Student: The target is Sigma-70 region 4 from Saccharophagus degradans: MKHDSEQILNEWLVAAAQAGDSAALQRLIARWQPRLLSYSVSQLQDREAAQDVVQEVMLQITKKLMQLQDPAAFPKWAYQILQRRGIDWIRRKQTRRKYEQPMPDDESHVELGGTTTPDHAQNISLQQALHSLEPEAQQIIRLFYMEGFSVQEIGSIIDKPEGTVKSRLFAARNKLKQVLEGGHHD

The starting minibinder is: MSKKEEKEALEEELKLIIALFKAFGGANLPIIRRAFEKYLAFDDDIEANLSDEEIEEKYKKFQ

Backbone model:
Amino acid sequence: MKHDSEQILNEWLVAAAQAGDSAALQRLIARWQPRLLSYSVSQLQDREAAQDVVQEVMLQITKKLMQLQDPAAFPKWAYQILQRRGIDWIRRKQTRRKYEQPMPDDESHVELGGTTTPDHAQNISLQQALHSLEPEAQQIIRLFYMEGFSVQEIGSIIDKPEGTVKSRLFAARNKLKQVLEGGHHD
Amino acid sequence: MSKKEEKEALEEELKLIIALFKAFGGANLPIIRRAFEKYLAFDDDIEANLSDEEIEEKYKKFQ
Repeated sequence: MKHDSEQILNEWLVAAAQAGDSAALQRLIARWQPRLLSYSVSQLQDREAAQDVVQEVMLQITKKLMQLQDPAAFPKWAYQILQRRGIDWIRRKQTRRKYEQPMPDDESHVELGGTTTPDHAQNISLQQALHSLEPEAQQIIRLFYMEGFSVQEIGSIIDKPEGTVKSRLFAARNKLKQVLEGGHHD
Repeated sequence: MSKKEEKEALEEELKLIIALFKAFGGANLPIIRRAFEKYLAFDDDIEANLSDEEIEEKYKKFQ
């Protein structure tokens, strides 16, 4: 079975950073910060909050990197930290909302009056379908397709049974496939 | 499931993966590679062994 060259490089950077190589640490941060930010923006639906959470997570990773026993576990470990911080932020936001009424969860129905190009309209429809998925389903799609985590690893990251991850991934896939095929019918 | 239906399912998964990476603005070559290799090798029942350059070339052509 072939090893992923991206995984091998990541393991080397982790081990070198643990050994005190500051350039390796900087490369590790540069490698992971944008990926964690993309996930956090989707999770929190608030770009400024996502930037703050990811900054806190990167500091925690830097401080705790020496505690990581297996460099190969770094990606899962980093996402576990991010997941906990994101959930904590969501809970704190819900507590603060006692001073404000909850906003209605009403999606804008903006329809263009004219024709758009089919490729542009299809890309917008898929992005809208992705954002309309329940938050956990969005997280599973990102972890599975963008990061390449197994169903078992995703379950460990989001603290859900493997069977739950499998079923939600299956449902999310089917919904997205309908959008891709539905562009040809009516 | 028939062999025709299996090949069609592999093609649908490949299209979904490509569409997701266009929508997210990035690519995960290992997942795209596995999807292409399964699709291309299906009729020969032989696992394809493509280089990174070959995957990039086929990805461009599939669009």

Tutor: All structures and binding effects here are computed, and none has been checked by experiment.

Student: The first step puts E13L and A19L in the binder's first helix and I31L in its second. What do the old residues touch?

Tutor: The starting design has no reliable placement on the target, so no contacts can be assigned. With these swaps, computed binding goes down. The variant has no dependable pose either, so contacts offer no explanation, and the start remains the working design.

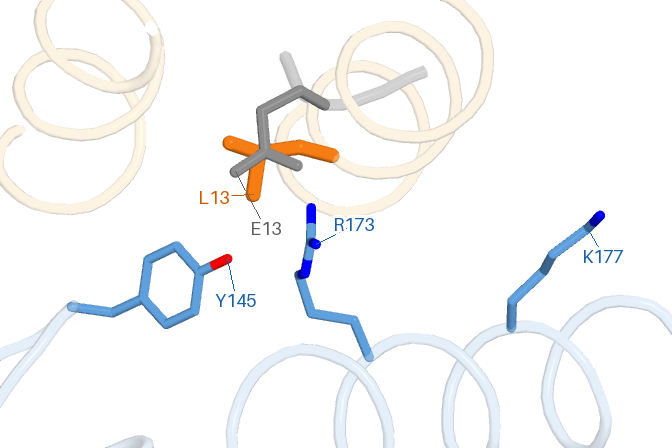
E13L is shown with target Y145, R173 and K177, with the old side chain gray, the new one orange and target residues blue. Dashes in these pictures mark polar contacts in a single prediction; the description keeps to bonds found in a majority of the models.

Student: What about A23G, in the first helix?

Tutor: A23 has no known partner. The swap is expected to reduce affinity and is dropped. The pose stays uncertain, though glycine's flexibility may weaken the helix.

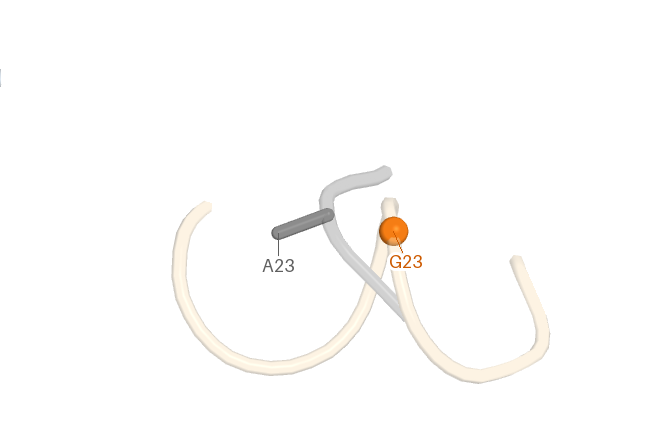
A23G is shown with the old binder laid onto the new pose and no target residue near enough to draw.

Student: Next is F21W, a larger aromatic side chain in the same helix.

Tutor: The contacts of F21 are likewise undefined. Predicted binding is essentially unchanged, so F21 stays. The tryptophan finds no lasting partner on the target, which may be why its extra surface adds nothing.

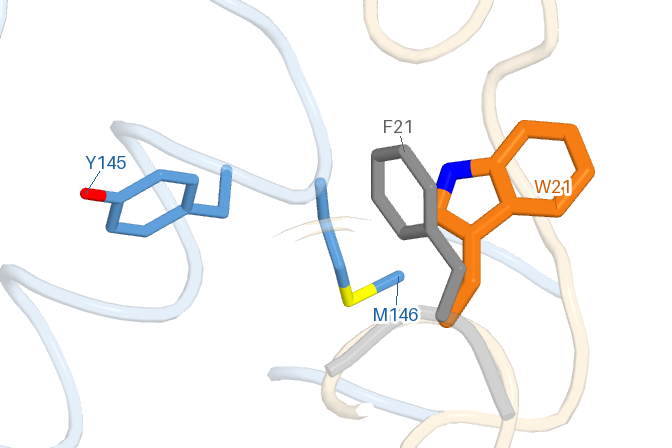
F21W is shown with target Y145 and M146.

Student: How does N28V fare, in the loop between those helices?

Tutor: N28 cannot be placed against the target. The variant is predicted to bind more weakly and is set aside. Valine gives up a side chain that can form hydrogen bonds, but without a settled pose the cause is unclear.

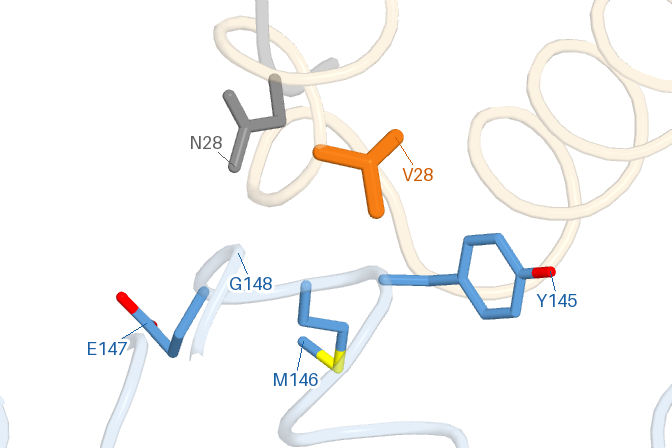
N28V is shown with target Y145, M146, E147 and G148.

Student: And E13A and I17A in the first helix, with I31F in the second?

Tutor: None of the original residues has an established contact. Predicted binding is reduced, and we keep the start. Two side chains shrink while another grows, and the still uncertain pose cannot separate their effects.

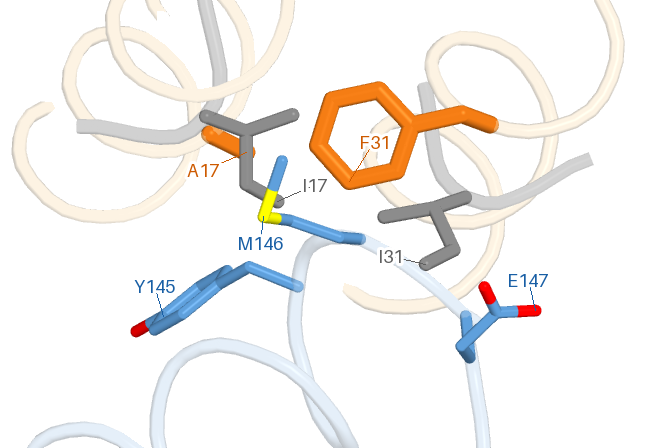
I31F and I17A are shown with target Y145, M146 and E147, with the old binder laid onto the new pose.

Student: What if A19L, L20F and A23Q add bulk along the first helix?

Tutor: Again, what the old residues touch is unknown. This combination is expected to reduce affinity, so it is discarded. No trustworthy interface appears, and no single swap can be blamed.

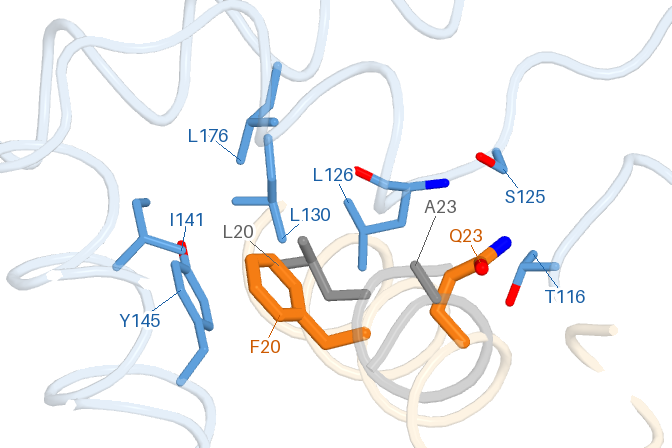
L20F and A23Q are shown with target residues including L126, L130, I141 and Y145.

Student: The next step combines I17L and L20F with N49S, in a later loop.

Tutor: From a start with no defined partners for these residues, computed binding goes down. The variant remains poorly placed and is left behind. L20F is common to this step and the previous one, but neither isolates it.

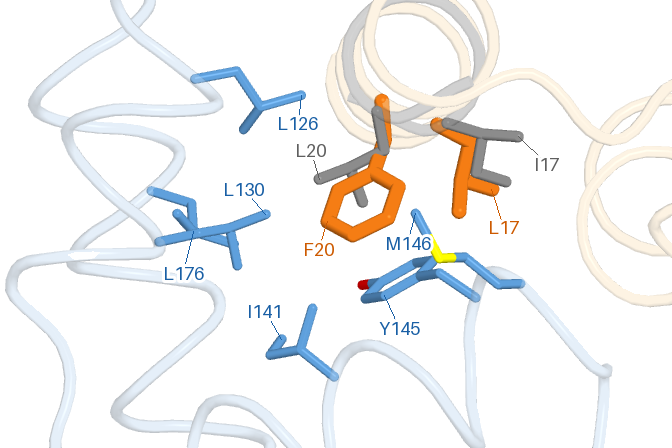
L20F and I17L are shown with target residues including L130, I141, Y145 and M146.

Student: Then what does L20Y do alone?

Tutor: L20 has no assigned contact. With tyrosine there, the binder is predicted to bind more weakly, so leucine stays. The pose is unresolved, but together with the L20F variants this suggests that an aromatic ring suits the position poorly.

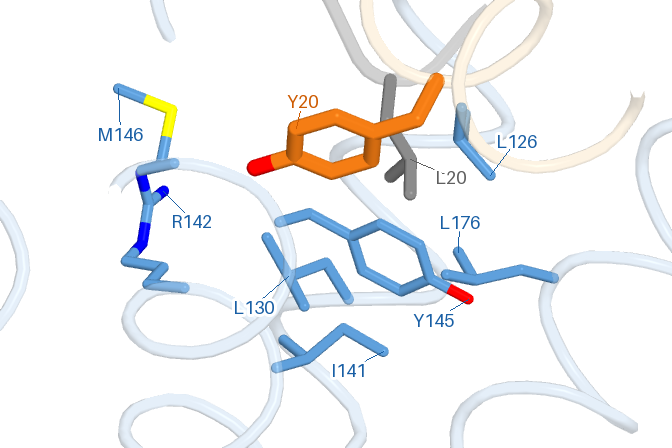
L20Y is shown with target residues including L126, L130, I141 and Y145.

Student: And tyrosine one position earlier, A19Y?

Tutor: The surroundings of A19 are uncertain too. Predicted binding is reduced, and the swap is not kept. Both A19L combinations also lost ground, so a small residue may be preferable here, although there are no reliable contacts to confirm it.

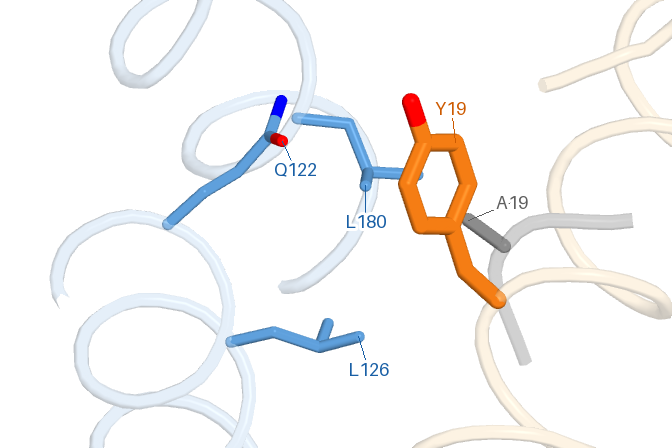
A19Y is shown with target Q122, L126 and L180.

Student: What happens when E13R reverses a charge on the first helix?

Tutor: E13 has no identifiable partner in the start. The reversal is expected to reduce affinity, and the pose stays doubtful. Leucine, alanine and arginine at this position have all appeared in poorer designs, hinting that the negative charge is useful. The start is still the working design.

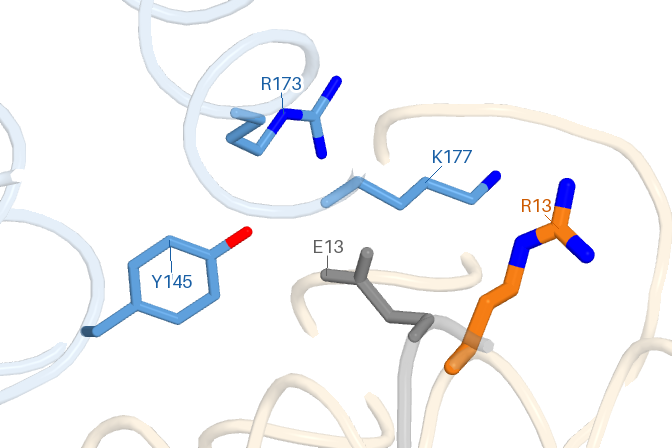
E13R is shown with target Y145, R173 and K177.

Student: How about returning to position 23 with A23I?

Tutor: The alanine, as before, has no known contact. Computed binding goes up, and this becomes the working design. The binder now has a credible pose, with I23 resting against target L126 and Q127. A larger hydrocarbon side chain probably covers that leucine and the nonpolar part of the glutamine. This would fit the earlier results, since glycine offers no side chain and the glutamine of A23Q is polar.

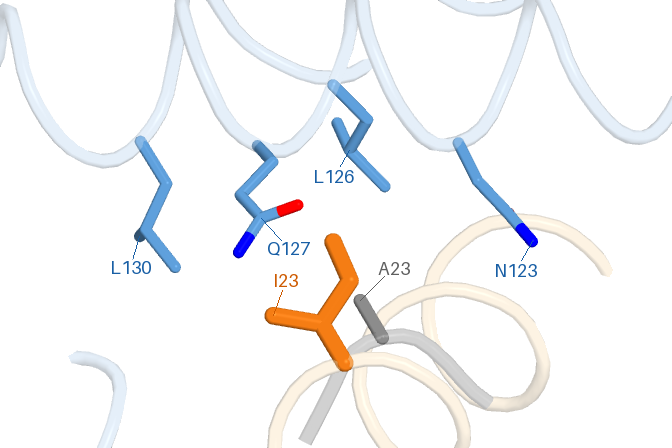
A23I is shown with target N123, L126, Q127 and L130.

Student: On that design come K22N in the first helix and I31N and K38T in the second. What do the old residues touch?

Tutor: I31 lies against target Y145 and G148, while neither lysine keeps a contact. Predicted binding is greatly improved, and all three swaps enter the working design.

The binder shifts on the target. N22 and N31 have no persistent partners, but T38 sits against target F144 and G148. Binder E13 now meets target Y145, binder Y39 meets target R173, and binder R34 hydrogen bonds to the backbone of target M146. Binder N28 loses its bond to that backbone, and binder F24 leaves target I141. Compact threonine may fit where lysine could not, and removing I31 may free the helix to move, but no swap can be credited alone.

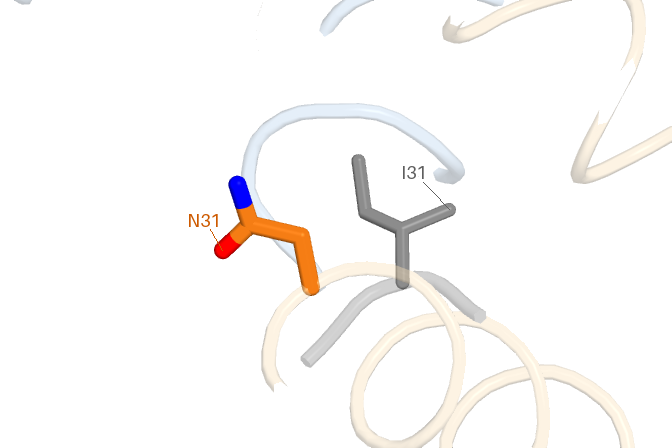
I31N is shown with the old binder laid onto the new pose and no target residue within drawing range.

Student: What does A35S do in the second helix?

Tutor: A35 only grazes target Y145. Computed binding stays about level, so the working design keeps alanine. Serine does form a hydrogen bond to the backbone of Y145, but that may only repay the cost of taking its hydroxyl out of water.

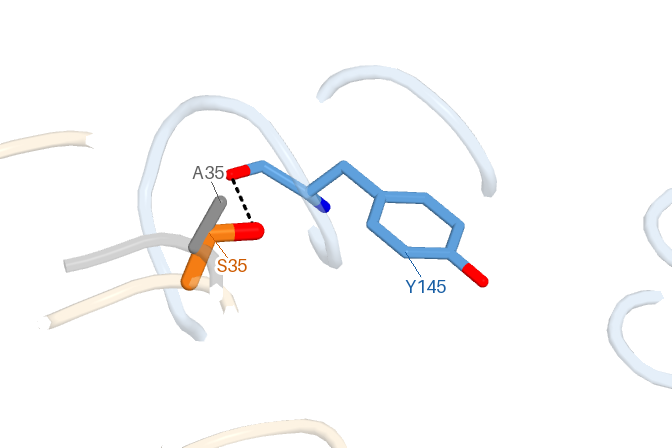
A35S is shown with target Y145.

Student: Now take K15P and L16R in the first helix, with Y39R in the second.

Tutor: K15 leans on target L180, L16 nestles against target L176, K177 and L180, and Y39 lies along target R173. The variant is predicted to bind far more weakly and is rejected. It no longer has a dependable pose. Proline probably disturbs the helix, while the arginines bring positive charge toward target K177 and R173 and may spoil nonpolar packing. Any of these could contribute.

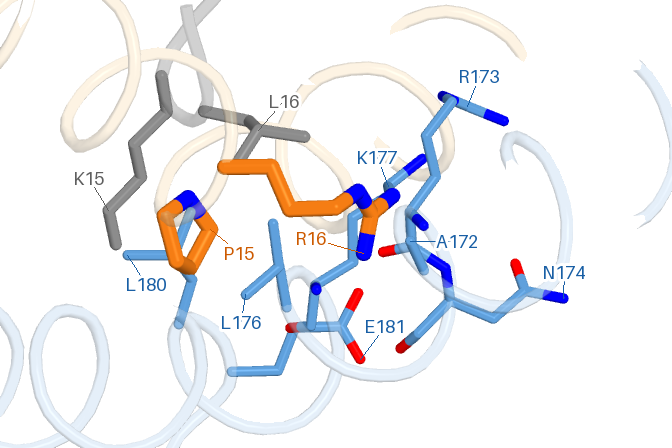
L16R and K15P are shown with target residues including L176, K177 and L180, with the variant laid onto the earlier design's pose.

Student: What about A19K in the first helix, N31I in the second and A48I in a loop?

Tutor: A19 brushes target N123, L126 and L180, while N31 and A48 make no regular contact. Computed binding goes down sharply, and the working design stands. The reliable pose disappears. Lysine may be too long and charged for the space beside those leucines, and restoring I31 may oppose the shifted arrangement, but their effects cannot be separated from each other or from A48I.

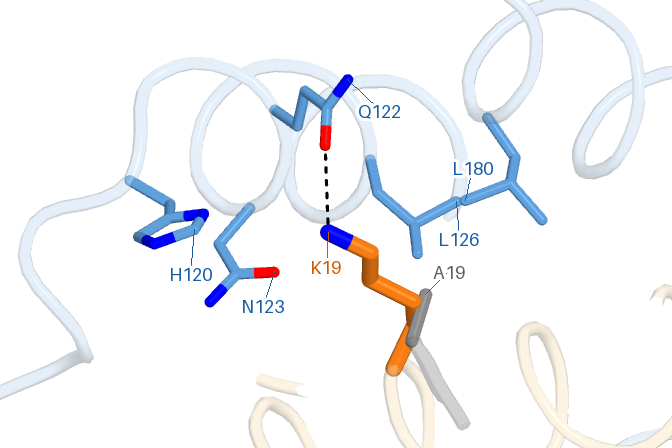
A19K is shown with target H120, Q122, N123, L126 and L180.

Student: Which design is best overall?

Tutor: The one carrying K22N, A23I, I31N and K38T. It has a confidently modelled interface and is predicted to bind far more tightly than the start: MSKKEEKEALEEELKLIIALFNIFGGANLPNIRRAFETYLAFDDDIEANLSDEEIEEKYKKFQ

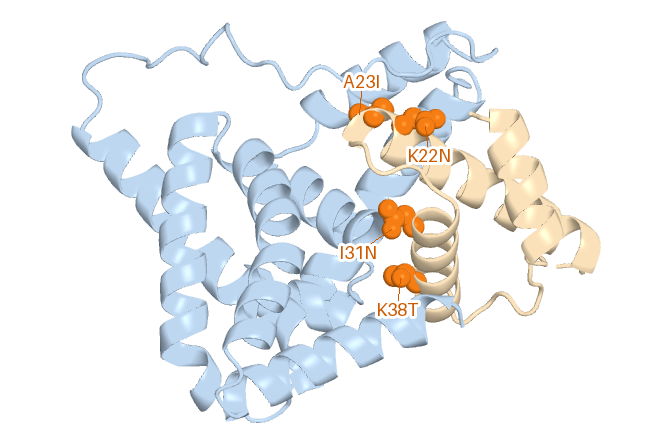
The final complex shows the target in pale blue, the binder in pale orange and the side chains that differ from the start as orange spheres.

Student: So what does this target want from a binder?

Tutor: The predictions favor a largely hydrophobic first helix. Aliphatic side chains suit binder L16, against target L176 and L180, binder L20, against target L130, I141 and Y145, and binder I23, against target L126, Q127 and L130. Binder I17 and F21 also cover target Y145, while binder F24 reaches target L130, R142 and M146. An acidic residue is favored at binder position 13, where glutamate forms salt bridges with target R173 and K177 and a hydrogen bond with target Y145.

On the second helix, the model favors compact T38 beside target F144 and G148, aromatic Y39 along target R173, and aromatic F42 against target F144, V151, K166 and L169. Binder R34 supplies a hydrogen bond to the backbone of target M146. Several of these positions were never varied, so their roles rest on the modelled contacts alone.

The predictions argue against bulk at binder position 19, aromatic rings at 20, glycine at 23 and positive charge at 13. With less certainty, since those swaps came in groups, they also discourage proline at 15, arginine at 16 or 39, and isoleucine at 31.